Tuning a minibinder against a YCII-related protein

The target was a YCII-related domain-containing protein from Methanomicrobiales.

Target sequence: MNPVMRCMSQRLDFISLLRLKRPDFLTTMTPEEEVTMGEHIEYVRNLSALGNIAMSGAAVDGSVGIVIYRVDSADEARRLFYNDPAVIAGIGYPELHQFRIGHLTAS

Starting binder: MRVRINELTPEDFADPELARRVTSALLKAASRRLRRAERRGDRRREREVREALRALSRLIIALEYGVRLSPEAIRFLIRYFNSQ

In silico complex, binder last:
Amino acid sequence: MNPVMRCMSQRLDFISLLRLKRPDFLTTMTPEEEVTMGEHIEYVRNLSALGNIAMSGAAVDGSVGIVIYRVDSADEARRLFYNDPAVIAGIGYPELHQFRIGHLTAS
Amino acid sequence: MRVRINELTPEDFADPELARRVTSALLKAASRRLRRAERRGDRRREREVREALRALSRLIIALEYGVRLSPEAIRFLIRYFNSQ
């Protein structure tokens, strides 16, 4: 990393967790919940394109989804997280924590 | 790049990366149409766009999990948007 790039910004990471409210959610979504999930996926993809997502993923059984936001401040993390359609619709139990990535393996 | 949402073909959904861009553009358009229909109290248009949103969400979810896209959802969206 050249010194100029390091001096220009230092971003923070925040991990969000959204635990779905029932264990069979992915197989029993109502039409409205299905739309919300599509909107959520698109919201995260748009933020990723803007450089605001360090990582996102979900447990394969659908029990929990995570998004790691890369932002300039805690206020920005809260704004992005609480504007997520999945959070607004209340389909899961939300948590948000400042986070340090310990390891990231490509592949 | 620019998606022409009133000239859709099945080929727009064939490549996963293209399909993601197309469904993103369609979702934005459908969301605007839903808000307009709700503001005007147009129940018929509201029902139609909600069906489109559901079909879009099925494709978006399928793309996210790497599952085959529903041909029925694709055909519905082509018919819906090309007739607007």
């Amino acid at each position: 990393m050249n010194p100029v790039m390091r001096c220009m910004s230092q971003r923070l990471d925040f991990i969000s967790l959204l635990r779905l409210k029932r264990p069979d959610f992915l197989t029993t979504m109502t039409p409205e919940e299905e739309v919300t999930m599509g909107e959520h996926i698109e919201y995260v993809r748009n933020l990723s394109a803007l450089g605001n997502i360090a990582m996102s993923g979900a447990a394969v059984d659908g029990s929990v989804g995570i998004v790691i936001y890369r932002v300039d401040s805690a206020d920005e993390a809260r704004r992005l997280f609480y504007n997520d359609p999945a959070v607004i619709a209340g389909i899961g139990y939300p948590e948000l924590h400042q986070f340090r990535i310990g390891h990231l393996t490509a592949s | 790049m620019r998606v022409r949402i009133n000239e859709l073909t099945p080929e727009d959904f064939a490549d996963p990366e293209l399909a993601r861009r197309v469904t993103s553009a369609l979702l934005k358009a459908a969301s605007r149409r839903l808000r307009r229909a709700e503001r005007r109290g147009d129940r018929r248009r509201e029902r139609e766009v909600r069906e489109a949103l559901r079909a879009l969400s099925r494709l978006i979810i399928a793309l996210e999990y790497g599952v085959r896209l529903s041909p029925e959802a694709i055909r519905f969206l082509i018919r819906y948007f090309n007739s607007q």

All structures and changes in binding described here were predicted by computation, and none was confirmed by measurement.

The first round introduced S57Q into the binder's third helix. Under this mutation, predicted affinity fell sharply. S57 had formed a hydrogen bond with the backbone of target V35. The variant could not be placed reliably, so its contacts are unknown, but glutamine may be too long for such a close approach. The starting design remained the incumbent, the best so far.

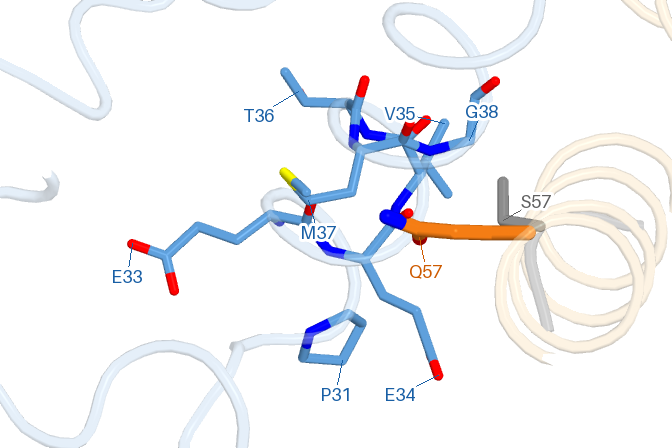
S57Q overlaid on the earlier pose near target E34, V35 and G38, with the old side chain gray, the new one orange and target residues blue. In every panel, a dashed line is a polar contact in that particular model; only those that persist from model to model count as bonds in the text.

The second round combined L53F, L63S and E64D in the third helix. This variant, set against the incumbent, was predicted to be a weaker binder. F53 reached target V35, G38 and E39, but S63 lost a glancing contact with target R45, and the shorter D64 gave up both packing against target I41 and a salt bridge to R45. The pose also shifted, and no single mutation could be blamed. All were discarded.

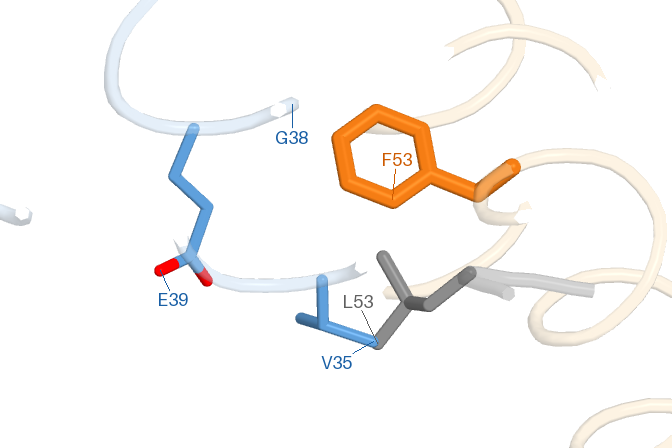
L53F beside target V35, G38 and E39.

The third round placed V67R in a binder loop. Predicted binding surpassed that of the incumbent. Valine had made no lasting contact, whereas arginine donated a hydrogen bond to the backbone of target V60, and binder Y65 settled against the same residue. The long polar side chain probably helped anchor this edge of the interface. V67R was carried forward.

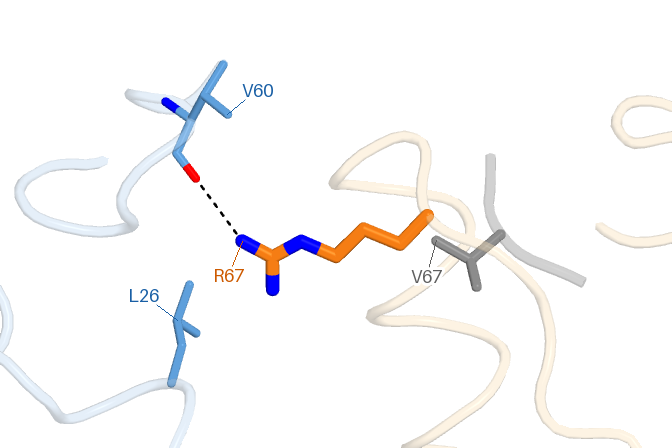
V67R with target L26 and V60.

The fourth round joined S57M and Y65F, in the third helix, with R67W. Under these mutations, computed affinity dropped steeply. M57 lay against target V35 and G38 but lacked serine's backbone hydrogen bond, which in this incumbent went to target E34. Y65 had touched target L26, A58, V60 and G62, while F65 kept only L26. W67 also met L26, forfeiting the bond to V60. Added grease apparently did not repay the lost contacts, though the individual effects were not separated.

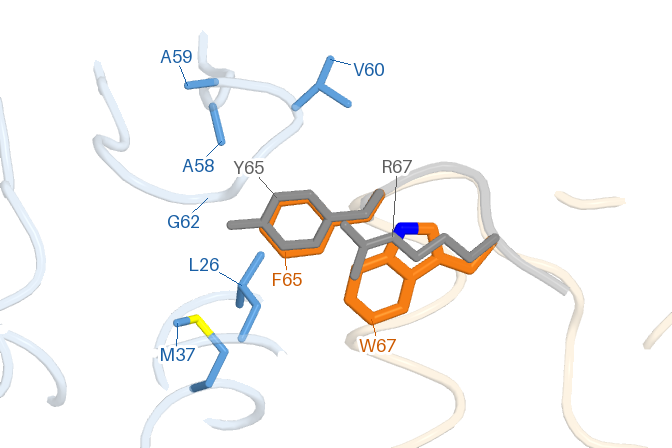
Y65F and R67W near target L26, A58, V60 and G62.

The fifth round tested S24K in the binder's second helix. The variant was predicted to be a much weaker binder than the incumbent. Serine had hydrogen-bonded to target E42. Although lysine might seem a natural partner for glutamate, it bonded to target N46 instead, perhaps because it overshot the nearer residue.

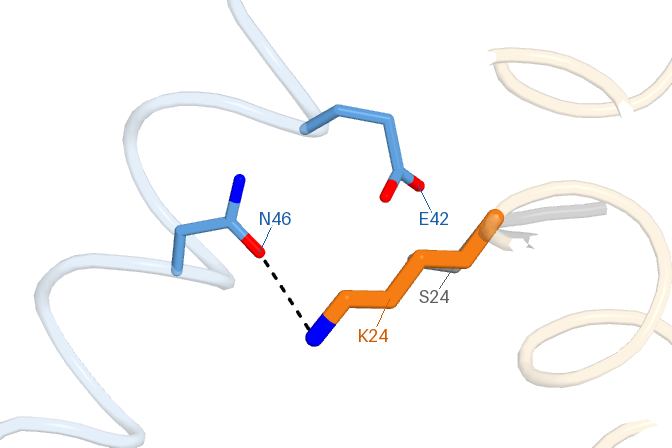
S24K with target E42 and N46.

In the sixth round, the same serine underwent S24A. Modelled binding trailed that of the incumbent. Alanine only grazed target E42 and could not hydrogen-bond to it. Since this mutation removes just the hydroxyl, that group appeared to be contributing.

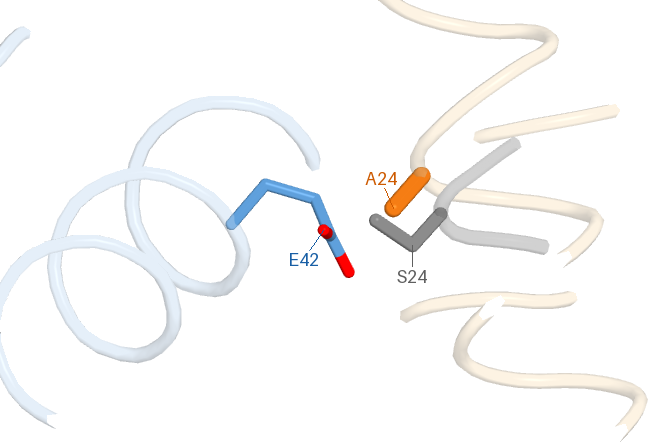
S24A beside target E42.

The seventh round tried S24H. Under this mutation, predicted affinity went down. Histidine preserved the bond to target E42 and leaned against target R45, but binder R20 lost touch with R45 and binder S57 lost its bond to target E34. Taken together, the substitutions suggested that position 24 needed both a hydrogen bond and a small side chain. Serine stayed.

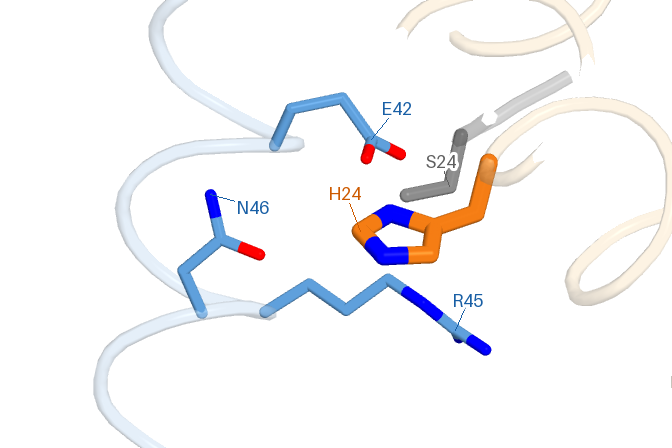
S24H among target E42, R45 and N46.

The eighth round made R54L in the third helix. The variant, set against the incumbent, was a stronger binder in the prediction. Arginine had rested against target P31, while leucine covered P31, E34 and V35. Binder S57 also moved its backbone hydrogen bond from target E34 to V35. Proline, valine and the stem of glutamate offer a largely nonpolar surface, which plausibly suited leucine. R54L joined the incumbent.

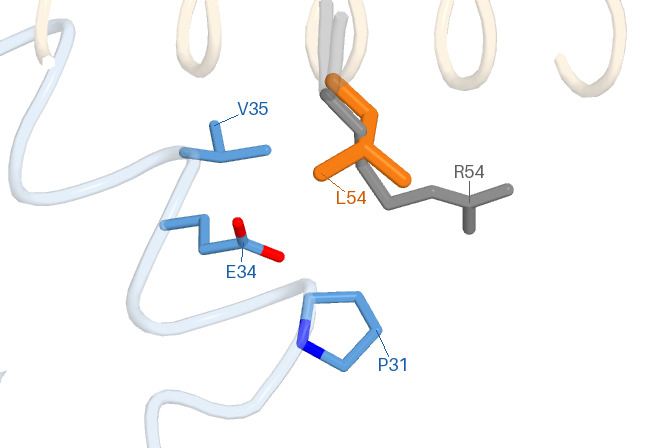
R54L against target P31, E34 and V35.

The ninth round followed with L54I. Predicted binding resembled that of the incumbent. Isoleucine, which branches closer to the backbone, touched only target P31, and binder S57 lost its bond to target V35. The contacts did not explain why these losses cost so little, though aliphatic character may matter more here than exact shape. Leucine was retained.

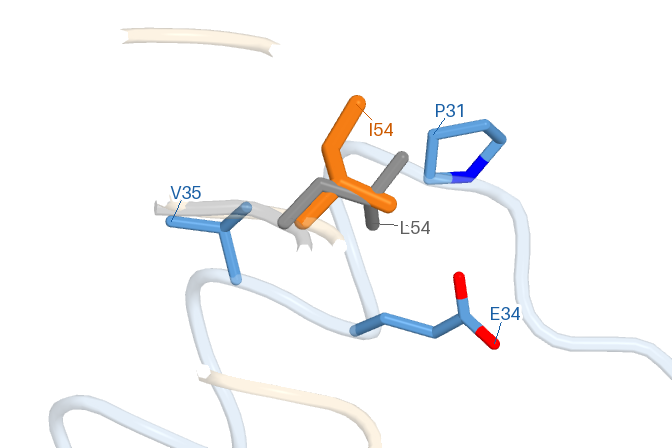
L54I with target P31, E34 and V35.

The tenth round reversed a charge in the second helix with R21E. Under this mutation, computed affinity held steady. Neither side chain made a persistent contact with the target, which probably explained the tolerance. The incumbent kept its arginine.

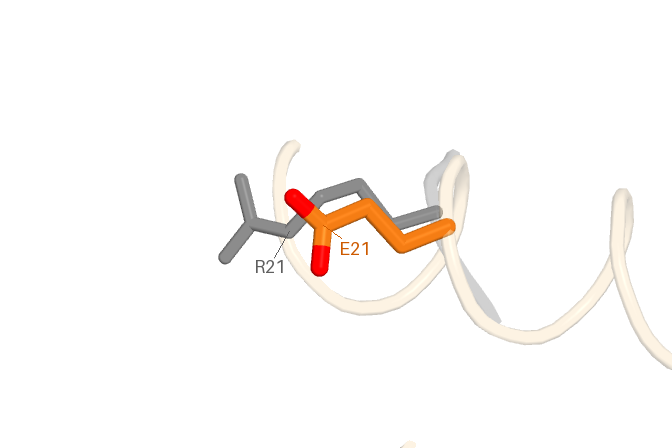
R21E, with no target residue near enough to show.

The eleventh round combined L27Q in the second helix with R58K and E64K in the third. This variant was predicted to be a far weaker binder, and it had no dependable pose. In the incumbent, L27 had lain against target E42, R58 had formed a salt bridge with target E34, and E64 another with target R45. A lysine facing R45 could turn attraction into repulsion, but the other mutations may have contributed too. None was kept.

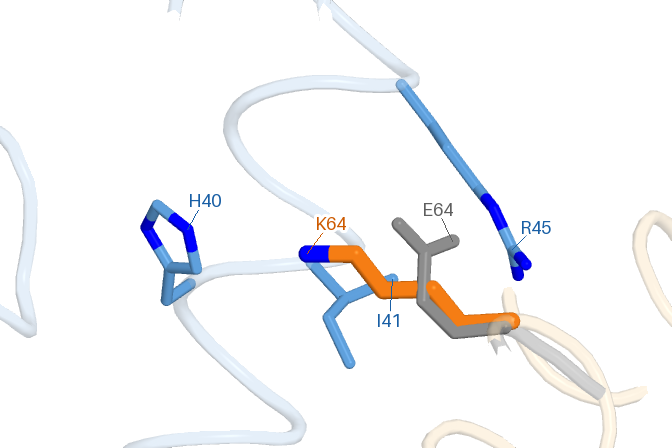
E64K overlaid on the earlier pose near target H40, I41 and R45.

The twelfth round put L18Y into the second helix. Modelled binding was comparable to that of the incumbent. Neither leucine nor tyrosine engaged the target, and although binder S57 lost its contacts with target V35, this carried no evident penalty. The mutation was not adopted.

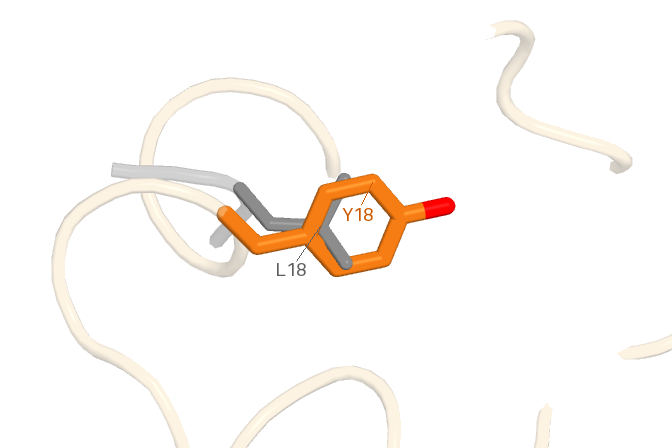
L18Y, with no target residue close enough to draw.

The thirteenth round returned to the third helix with L54Y. Under this mutation, predicted affinity fell markedly. Tyrosine still touched target P31 and E34 but missed V35, and binder R58 lost its packing and salt bridge with E34. The bulky ring probably disturbed its neighbor in a way that leucine and isoleucine did not. Leucine again stayed.

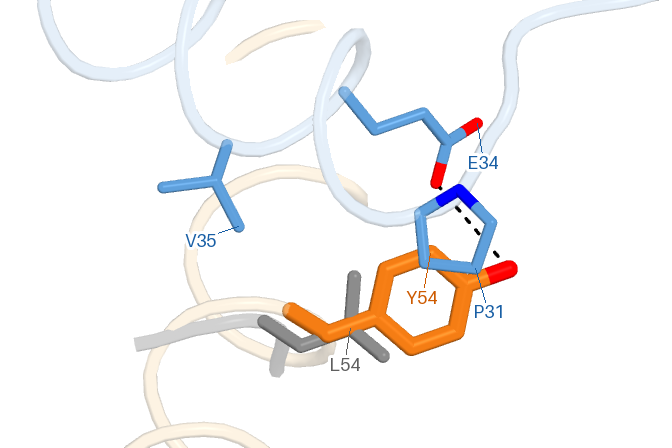
L54Y with target P31, E34 and V35.

The fourteenth round brought together I60H, E64R and Y65F, all in the third helix. Against the incumbent, the variant was expected to be a much weaker binder. No trustworthy pose emerged. I60 had nestled against target G38, I41 and E42, E64 had paired with target R45, and Y65 had touched target L26. A polar ring on nonpolar surface and a positive charge beside R45 were both plausible liabilities, but neither was tested alone. The set was rejected.

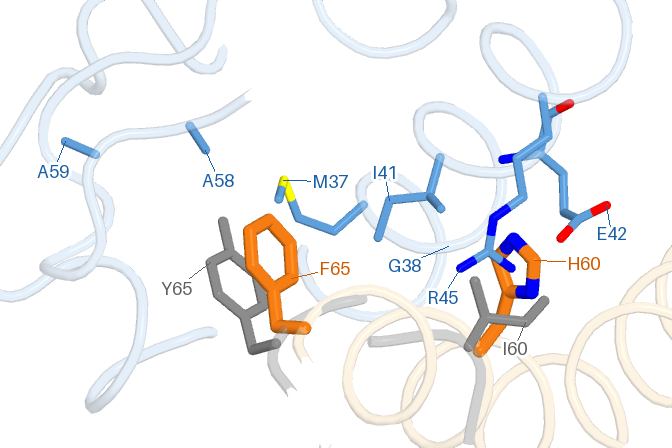
I60H and Y65F overlaid on the earlier pose near target M37, G38, I41, E42 and A58.

The fifteenth round examined L53F by itself. Predicted binding fell short of the incumbent's. Phenylalanine merely brushed target V35, as leucine had, without the wider contact seen in the second round. The contacts did not account for the decline, and L53 remained.

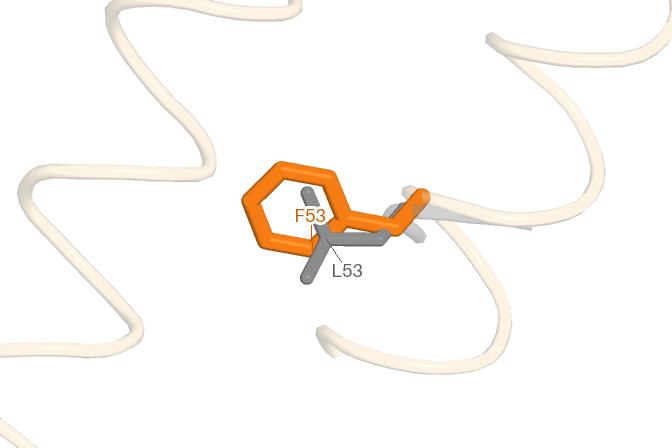
L53F, with no target residue near enough to be drawn.

The sixteenth round combined P10R, L27F and R75A, in the first, second and fourth helices. Under these mutations, predicted affinity went up. Positions 10 and 75 stayed clear of the target, while F27 extended leucine's contact with target E42 to G38 and E39. Binder T23 and K28 gained hydrogen bonds to target R45 and N46, respectively, although binder S57 let go of target V35. Glycine leaves room on a helix surface for a flat ring, making F27 a plausible contributor, but its effect was not isolated. All three mutations were kept.

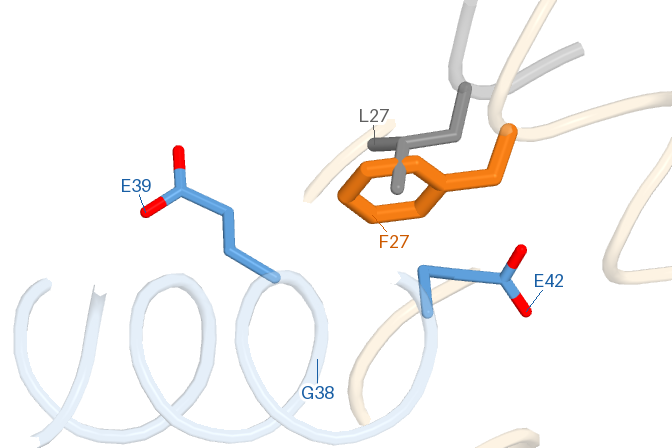
L27F against target G38, E39 and E42.

This variant was the best overall. It carried P10R, L27F, R54L, V67R and R75A, had a confidently modelled interface, and was predicted to bind far better than the starting design.

Final binder: MRVRINELTREDFADPELARRVTSALFKAASRRLRRAERRGDRRREREVREALLALSRLIIALEYGRRLSPEAIAFLIRYFNSQ

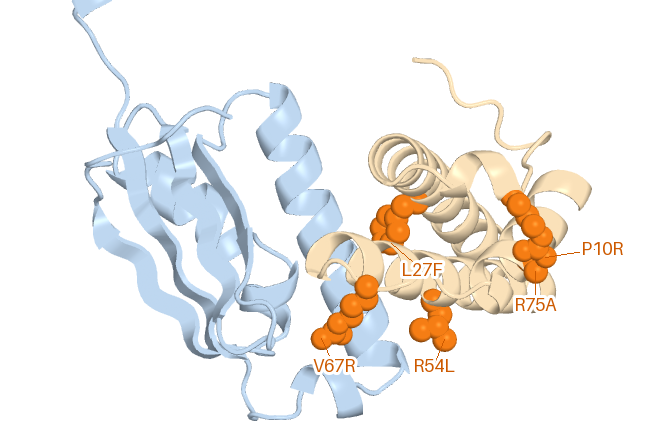
The final complex, with the target pale blue, the binder pale orange and side chains that differ from the start as orange spheres.

The predictions favored a binder that covered the target's helical surface from P31 to N46 with well-fitted nonpolar side chains. Binder position 54 suited leucine or isoleucine near target P31. Binder I60 rested on target I41 and R45, I61 on target M29, E34 and M37, and F27 over target G38, E39 and E42, while binder Y65 reached target L26, A58 and V60.

Around this core, the predictions favored a small hydrogen-bonding serine at binder position 24, facing target E42. The best design also paired binder R58 with target E34, T23 with target R45 and K28 with target N46, and kept E64 against target I41. Arginine was preferred to valine at binder position 67, although its bond to target V60 was not evident in the final model.

The predictions argued against lysine, alanine or histidine at binder position 24, aromatic rings at 53 and 54, and glutamine at 57. Positive charge at 64 and phenylalanine at 65 were also suspect, though they were seen only in combination with other mutations.